# Shaping a nanobody against MJ1325

The target is MJ1325, an uncharacterized HTH-type transcriptional regulator from Methanocaldococcus jannaschii.

Target sequence: MEKYEKAAEIFKAFGDPTRLMILKLLAENGSMCVCKIIDELKKPQPTISHHLNILKKAGIVKARKEGTWNFYYIVDDRVKEIIKLVDEL

Starting nanobody, numbered sequentially rather than by an antibody scheme: QLQLVESGGGLVQPGGSLRLSCEASGFISKNWDSYWYRQAPGKQRELVAFINYGGYTMYADSVKGRFTISRDNAKNTVYLQMNSLRPEDTAIYYCVTVDIFDPDDESYWGKGTPVTVSS

Predicted starting complex, target first:
């Protein structure tokens, strides 16, 4: 039962068009700086930061800070598989 | 155990060019990111360039348009092409590699290769 509660939280984190677009970028390109995610999606920085935090809290992405650069990356290859299926819809 | 060896540093005149290489020996997964850092005497280490395993790149503002990072995954080698060099580019340049699926997020550092830009 707890397994399905955790899984439901993960799928809630997927359930947003912007977060799916972020995950698609990360699945295609690998680790990306927040600034490039903002540039690619052409959305306000607070919006992208909000969604990245949701993905991070759900354990779908990790953040890595190098100097002033903030990188995000997908931590589980199965997320990349889900994104491929989404593209087929 | 992974080892990184930088090469290609040296003395060059302002406006000149150098190509740094960073070769990894030992086991490395294909999901590795790489950075070039530099440290000038008496200064803090600063990030210069980044490349991820898929070829996506980023640069510090101070080197954009002059430096190009690239990688040859078949040789486990990362390069930094430095053009239009300036005296402020004088530093020890370090190659750093991170396996992004390592649960400990360990980074591996090379020994550094010195670059001096002077008349």
């Amino acid at each position: 039962m707890e397994k399905y509660e955790k899984a439901a939280e993960i799928f809630k984190a997927f359930g947003d068009p912007t977060r799916l677009m972020i995950l698609k970028l990360l699945a295609e390109n690998g680790s990306m700086c927040v600034c490039k995610i903002i540039d690619e999606l052409k959305k306000p920085q607070p919006t992208i930061s909000h969604h990245l935090n949701i993905l991070k809290k759900a354990g779908i992405v990790k953040a890595r800070k190098e100097g002033t650069w903030n990188f995000y990356y997908i931590v589980d290859d199965r997320v990349k598989e889900i994104i491929k299926l989404v593209d087929e819809l | 155990q992974l080892q990184l060896v930088e090469s290609g540093g040296g003395l060059v005149q302002p406006g000149g060019s150098l190509r740094l290489s960073c070769e990894a020996s030992g086991f490395i997964s294909k999901n590795w990111d790489s950075y070039w850092y530099r440290q000038a005497p008496g200064k803090q280490r600063e990030l210069v360039a980044f490349i991820n395993y898929g070829g996506y790149t980023m640069y510090a503002d101070s080197v954009k348009g002059r430096f190009t990072i690239s990688r040859d995954n078949a040789k486990n080698t990362v390069y930094l092409q430095m053009n239009s060099l300036r005296p402020e580019d004088t530093a020890i340049y370090y190659c750093v590699t991170v396996d992004i699926f390592d649960p400990d997020d360990e980074s591996y550092w090379g020994k550094g290769t010195p670059v001096t830009v002077s008349s």

Every effect here is a model's judgment of a predicted interface, so structures and outcomes alike are computed, not measured.

## The contacts around target Trp69 and Phe71

Step 1 changes methionine 58 to alanine in CDR2 of the starting design, our first reference. The methionine lies against target Cys33, Cys35, Lys36, Trp69 and Phe71. The variant is predicted to bind better and becomes the reference. Ala58 keeps only Trp69, while binder Leu47 gains target Phe71 and binder Phe50 shifts from target Trp69 to Ser31. The neighbours may settle better without the methionine.

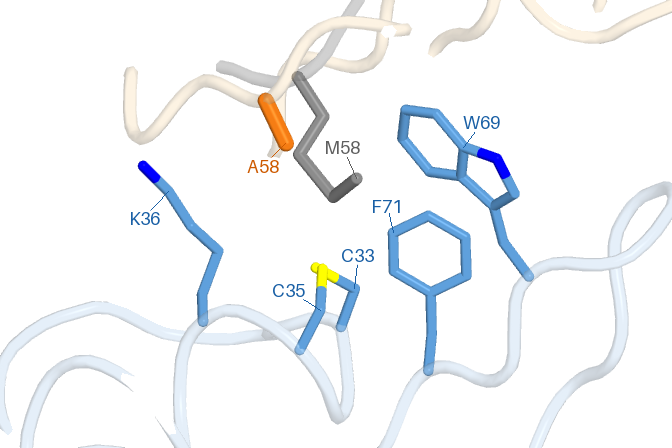
Methionine 58 to alanine near target Cys33, Trp69 and Phe71, with the old side chain gray, the new one orange and target residues blue. Here and below, any dashes link polar atoms that lie close in one sampled model; the text follows the consensus of the predictions, so the two can differ.

Step 2 combines tyrosine 35 to tryptophan in CDR1 with tyrosine 59 to isoleucine in CDR2. Tyr35 rests on target Glu66 and Phe71, and Tyr59 grazes Trp69. The modelled interaction gets weaker, so both are dropped. Trp35 adds target Arg64, but binder Tyr37 and Leu47 lose contacts, suggesting that the larger ring disturbs the adjacent framework.

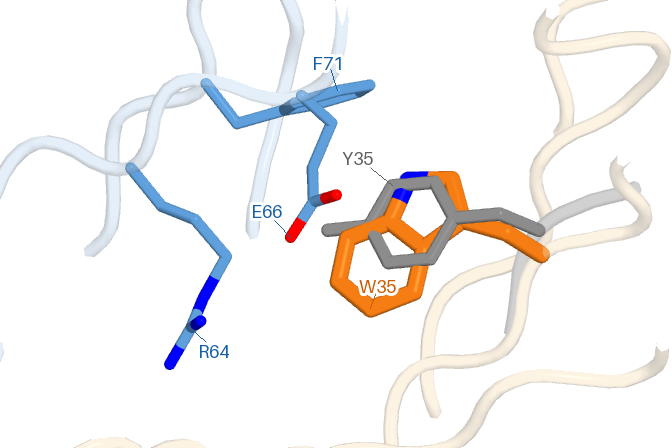
Tyrosine 35 to tryptophan beside target Arg64, Glu66 and Phe71.

## CDR2 and the target stretch from Asn29 to Ser31

Step 3 changes glycine 54 to leucine and tyrosine 56 to serine in CDR2, plus serine 107 to lysine in CDR3. Gly54 has no steady partner, Tyr56 touches target Asn29, Met32 and Lys36, and Ser107 brushes Arg64. The set ranks worse and is discarded. Leu54 and Ser56 both engage target Asn29, and Lys107 forms a salt bridge with Glu66. These plausible contacts do not explain the loss.

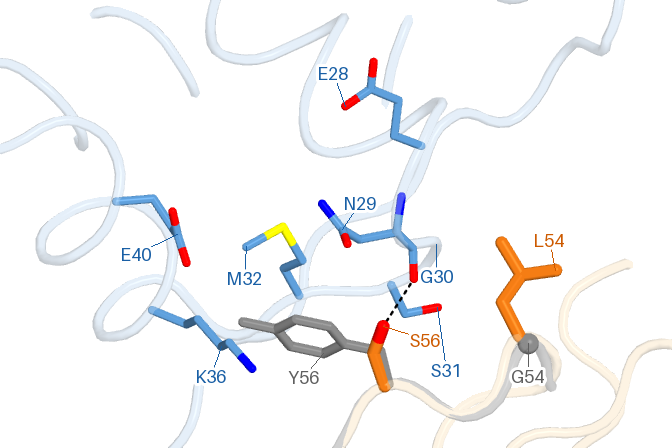
Tyrosine 56 to serine and glycine 54 to leucine near target Asn29, Met32 and Lys36.

Step 4 pairs aspartate 33 to tyrosine in CDR1 with asparagine 52 to tyrosine in CDR2. Asp33 hydrogen-bonds to target Ser31, and Asn52 to the backbone of Asn29 and Ser31. By the model, this design is far less likely to bind, and the reference stays. The binder cannot be placed reliably, perhaps because two rings do not fit where short polar groups sat.

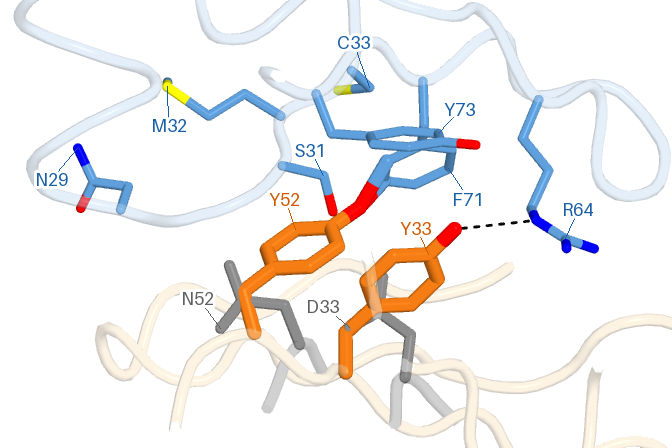
Asparagine 52 to tyrosine and aspartate 33 to tyrosine, with target Asn29, Ser31 and Arg64.

Step 5 makes asparagine 52 to tyrosine alone, replacing the same partner of the target backbone. It too ranks far worse and is dropped. Again no dependable pose emerges. This replacement is damaging by itself, probably because there is little room so close to the target's main chain.

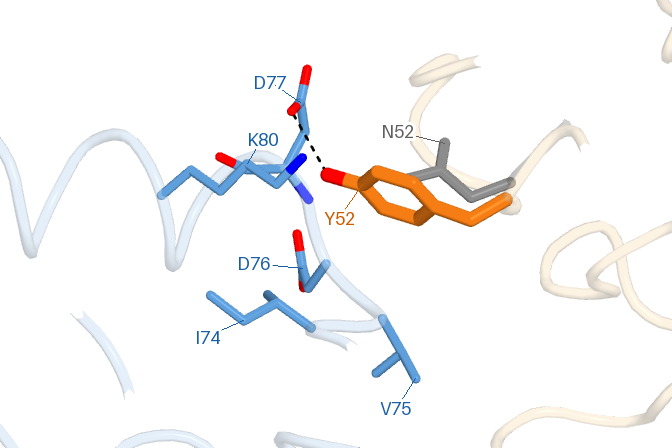
Asparagine 52 to tyrosine, with the old binder laid onto the new pose, near target Val75, Asp77 and Lys80.

Step 6 tries asparagine 52 to histidine at that backbone contact, with aspartate 105 to leucine in CDR3. Asp105 holds target Arg64 through a salt bridge and a backbone hydrogen bond. The pair is predicted to destabilize the complex greatly and is not kept. The pose is too uncertain to read. A ring at 52 is again suspect, though the lost charge may contribute.

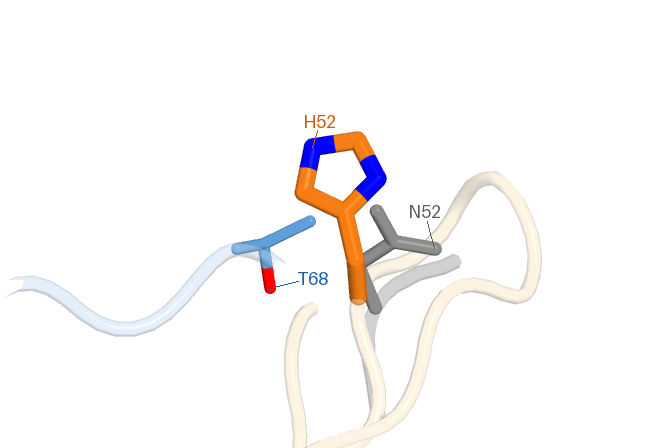
Asparagine 52 to histidine, with the old binder laid onto the new pose, near target Thr68.

Step 7 changes asparagine 52 to serine, glycine 54 to leucine and, in CDR3, phenylalanine 101 to tyrosine. Asn52 bonds to the target backbone, Gly54 lacks a partner, and Phe101 only skims target Val75. Predicted binding is slightly better, and all three enter the reference. Ser52 keeps the bond to target Asn29 and nestles against Gly30 and Ser31, while Leu54 covers Asn29 and Gly30. Tyr101 meets target Val75 and hydrogen-bonds to Asp77. Serine apparently fits where rings do not, but the gain cannot be assigned to one replacement.

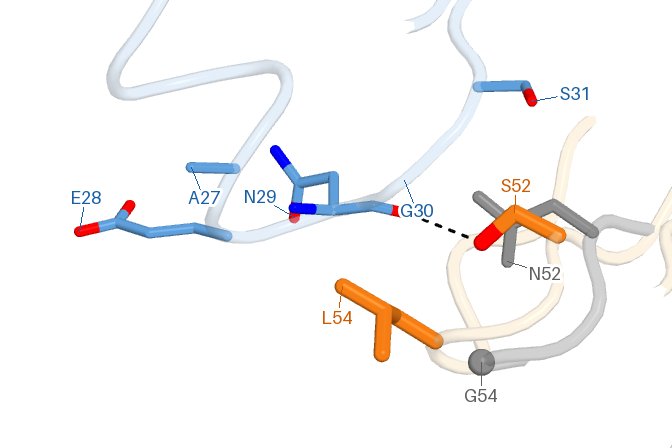
Asparagine 52 to serine and glycine 54 to leucine against target Asn29, Gly30 and Ser31.

Step 8 makes three CDR2 replacements: tyrosine 53 to tryptophan, tyrosine 56 to serine and tyrosine 59 to tryptophan. Tyr53 touches target Gly30 and hydrogen-bonds to Lys80, Tyr56 spans Asn29, Met32 and Lys36, and Tyr59 grazes Trp69. The design ranks about the same, so the reference stands. Trp53 trades target Lys80 for Ser31, Ser56 keeps only Asn29, and the backbone of binder Thr57 bonds to target Lys36. Gains and losses may cancel.

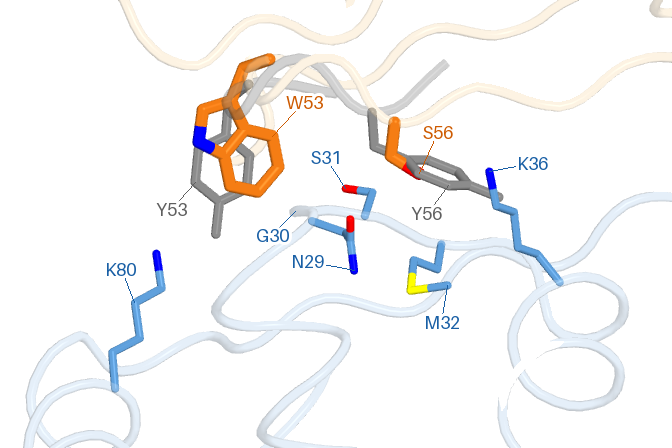
Tyrosine 56 to serine and tyrosine 53 to tryptophan near target Gly30, Lys36 and Lys80.

## CDR3, CDR2 and the target's strands

Step 9 joins leucine 54 to alanine with tyrosine 101 to leucine. Leu54 covers target Asn29 and Gly30, while Tyr101 reaches Val75 and Asp77. The variant is predicted to bind worse and is set aside. Ala54 retains only target Asn29, and Leu101 finds no lasting partner. Either loss could be responsible.

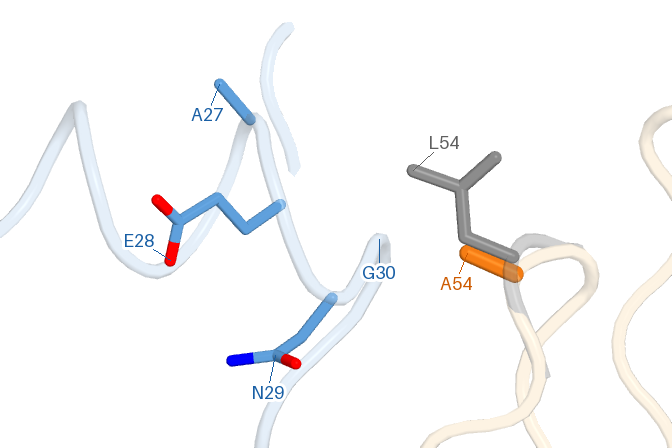
Leucine 54 to alanine beside target Asn29 and Gly30.

Step 10 changes isoleucine 100 to valine, where CDR3 leans on target Tyr73. The modelled interaction is essentially unchanged, and isoleucine stays. Valine touches the same ring, so the extra carbon seems to matter little.

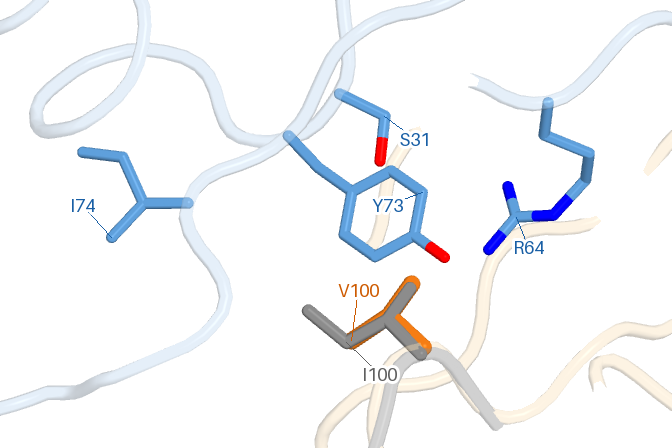
Isoleucine 100 to valine near target Arg64 and Tyr73.

Step 11 combines tyrosine 35 to asparagine with alanine 58 to arginine. Tyr35 lies on target Glu66 and Phe71, and Ala58 on Trp69. The pair ranks about level with the reference and is not adopted. Asn35 leaves target Phe71 but hydrogen-bonds to Glu66, and Arg58 adds Cys33 and Cys35. A long side chain can evidently fit at 58 in this setting, so size alone may not explain step 1.

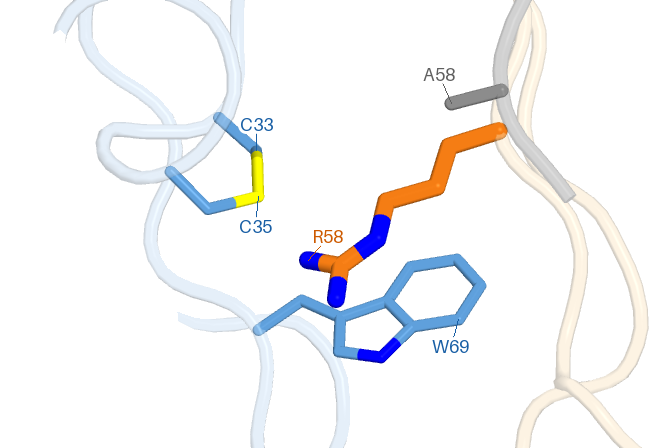
Alanine 58 to arginine beside target Cys33, Cys35 and Trp69.

## The surroundings of target Lys36, Arg64 and Glu66

Step 12 changes tyrosine 56 to serine and, in CDR3, valine 98 to tyrosine. Tyr56 contacts target Asn29, Met32 and Lys36, and Val98 sits against Arg64. The pair is predicted to stabilize the complex and joins the reference. Ser56 touches only target Asn29, while Tyr98 keeps Arg64 and hydrogen-bonds to Tyr73. The new bond is a tempting explanation, but this step cannot separate the two replacements.

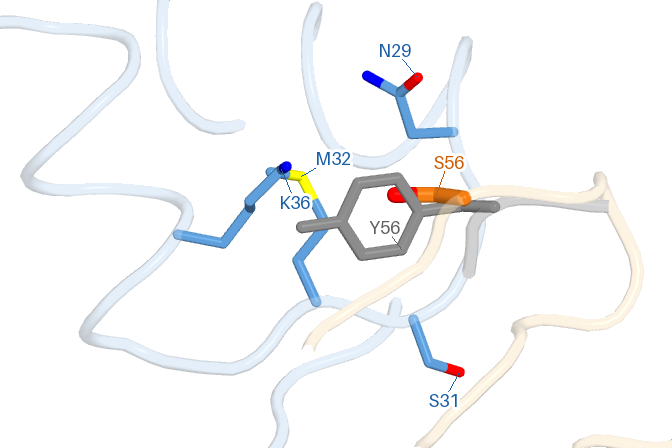
Tyrosine 56 to serine near target Asn29, Met32 and Lys36.

Step 13 makes glutamate 106 to arginine and serine 107 to lysine, at CDR3 positions without stable target contacts. Predicted binding hardly moves, and neither is retained. Lys107 forms a salt bridge with target Glu66, as does binder Asp33 with target Arg64, while Arg106 stays unengaged. Salt bridges may return little once the cost of shedding water is paid.

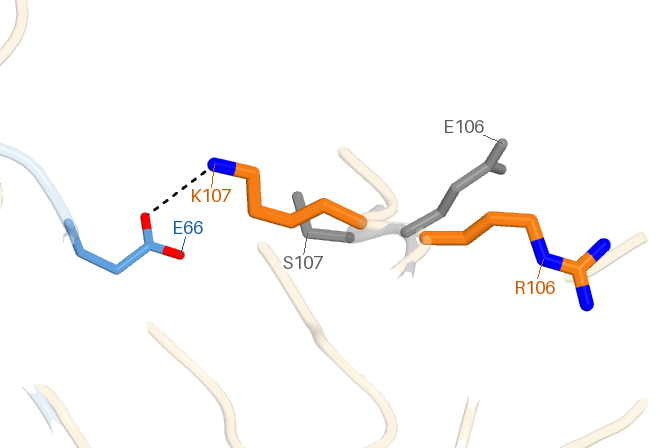
Serine 107 to lysine and glutamate 106 to arginine, with target Glu66.

Step 14 changes serine 56 to tyrosine by itself, where the serine touches target Asn29. The modelled interaction gets weaker, so serine remains. Tyrosine regains target Met32 and Lys36, but binder Tyr35 loses target Phe71, hinting at a shifted fit. This isolates a benefit of serine here, although steps 3 and 8 show that it does not improve every combination.

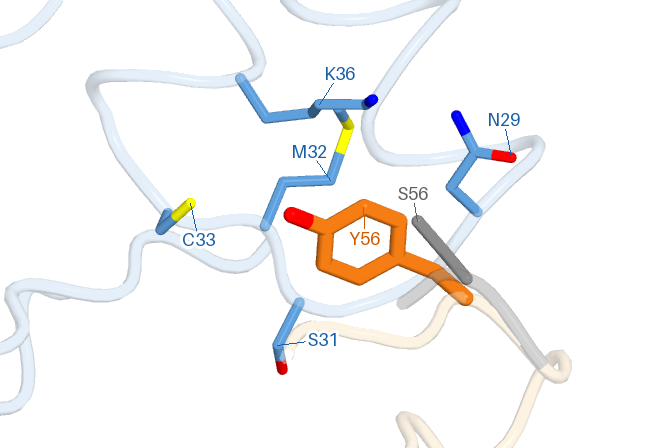
Serine 56 to tyrosine beside target Asn29, Met32 and Lys36.

Step 15 pairs leucine 54 to alanine with aspartate 105 to glutamate. Leu54 lies over target Asn29 and Gly30, and Asp105 now only brushes Lys62, Arg64 and Tyr73. By the model, binding is about equally likely, and the reference holds. Ala54 loses target Gly30, while Glu105 forms a salt bridge with Lys62. Unless that bridge masks a cost of alanine, the decline in step 9 probably owes more to position 101.

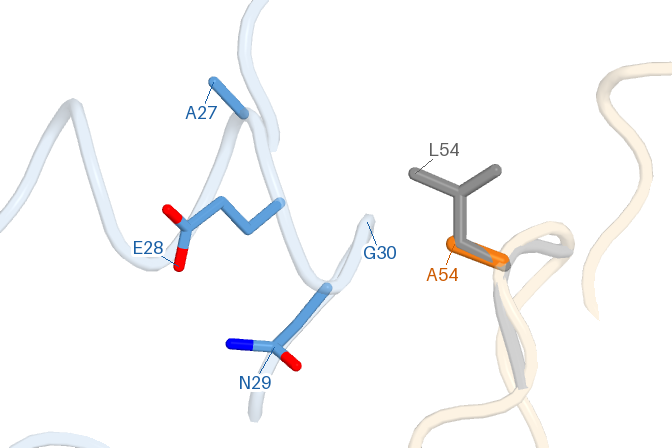
Leucine 54 to alanine near target Glu28, Asn29 and Gly30.

Step 16 changes tyrosine 98 to valine and serine 107 to lysine. Tyr98 engages target Arg64 and Tyr73, while Ser107 has no regular partner. The design ranks slightly better and becomes the reference. Val98 keeps target Arg64, and binder Asp105 now hydrogen-bonds to target Tyr73. Binder Lys107 and Asp33 form salt bridges with target Glu66 and Arg64, respectively. With this polar network, the ring at 98 appears dispensable.

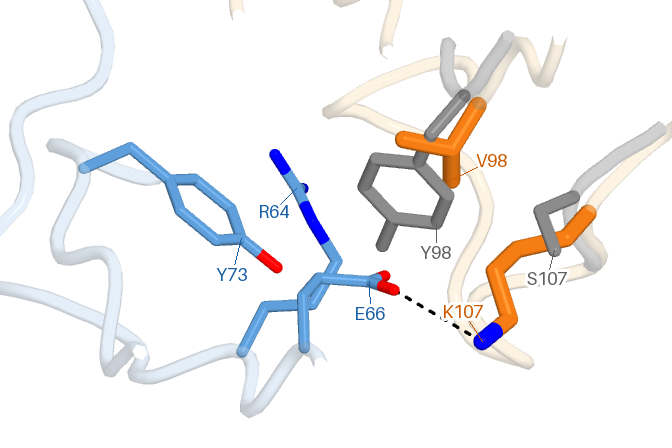
Tyrosine 98 to valine and serine 107 to lysine near target Arg64, Glu66 and Tyr73.

Step 17 combines glycine 55 to aspartate in CDR2, serine 56 to tyrosine and aspartate 105 to glutamate. Gly55 makes no consistent contact, Ser56 touches target Asn29, and Asp105 bonds to Tyr73. The variant is predicted to bind worse and is dropped. Asp55 finds no partner, and Glu105 keeps the existing bond. Tyr56 again reaches target Met32 and Lys36, but that lysine loses its bond to binder Thr57 and lies near the like charge of binder Lys64. Given step 14, tyrosine is a likely contributor.

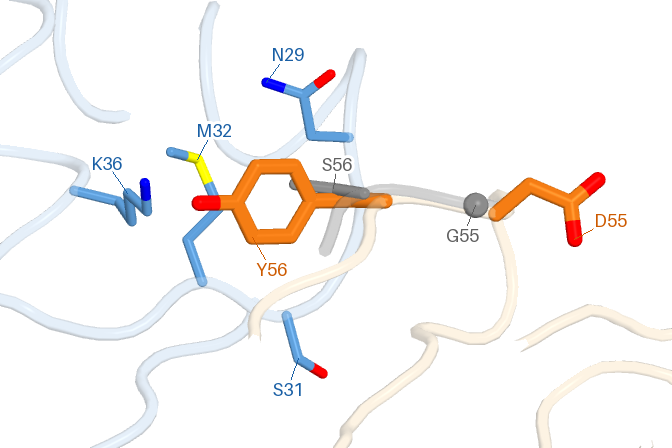
Serine 56 to tyrosine and glycine 55 to aspartate near target Asn29, Met32 and Lys36.

## The whole interface

The best design comes from step 16 and differs from the start at Ser52, Leu54, Ser56, Ala58, Tyr101 and Lys107. It ranks far better than the starting nanobody, with moderate confidence in its predicted interface.

Final sequence: QLQLVESGGGLVQPGGSLRLSCEASGFISKNWDSYWYRQAPGKQRELVAFISYLGSTAYADSVKGRFTISRDNAKNTVYLQMNSLRPEDTAIYYCVTVDIYDPDDEKYWGKGTPVTVSS

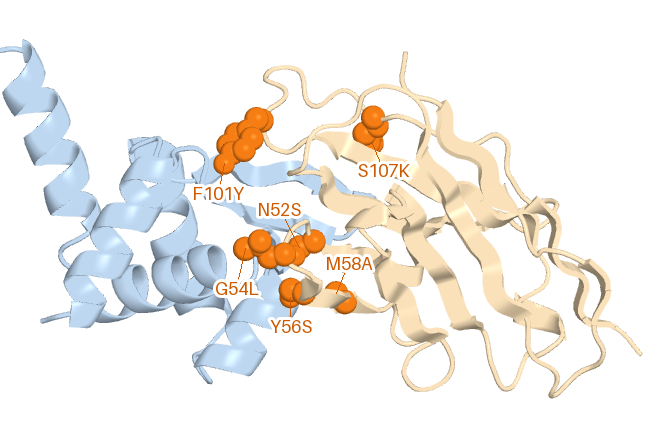
The final complex, with the target pale blue, the binder pale orange and side chains that differ from the start as orange spheres.

The predictions favor a CDR2 that fits closely around target Asn29 to Ser31, with a small hydrogen-bonding residue at binder position 52. Single replacements support serine over tyrosine at 56 and alanine over methionine at 58, although both touch less of the target. The case for leucine at 54 is weaker.

Along the target's strands, the favored binder sets Tyr35, Leu47 and Phe50 against target Phe71, and isoleucine or valine at 100 against target Tyr73. Polar partners complete the site: binder Asp33 for target Arg64, Lys107 for Glu66, Tyr101 for Asp77 and an acidic residue at 105 for Tyr73, though none of these pairings is tested alone.

Above all, the predictions argue against a ring at binder position 52. Tryptophan at 35 and leucine at 101 also look unfavorable, on evidence from combined replacements only.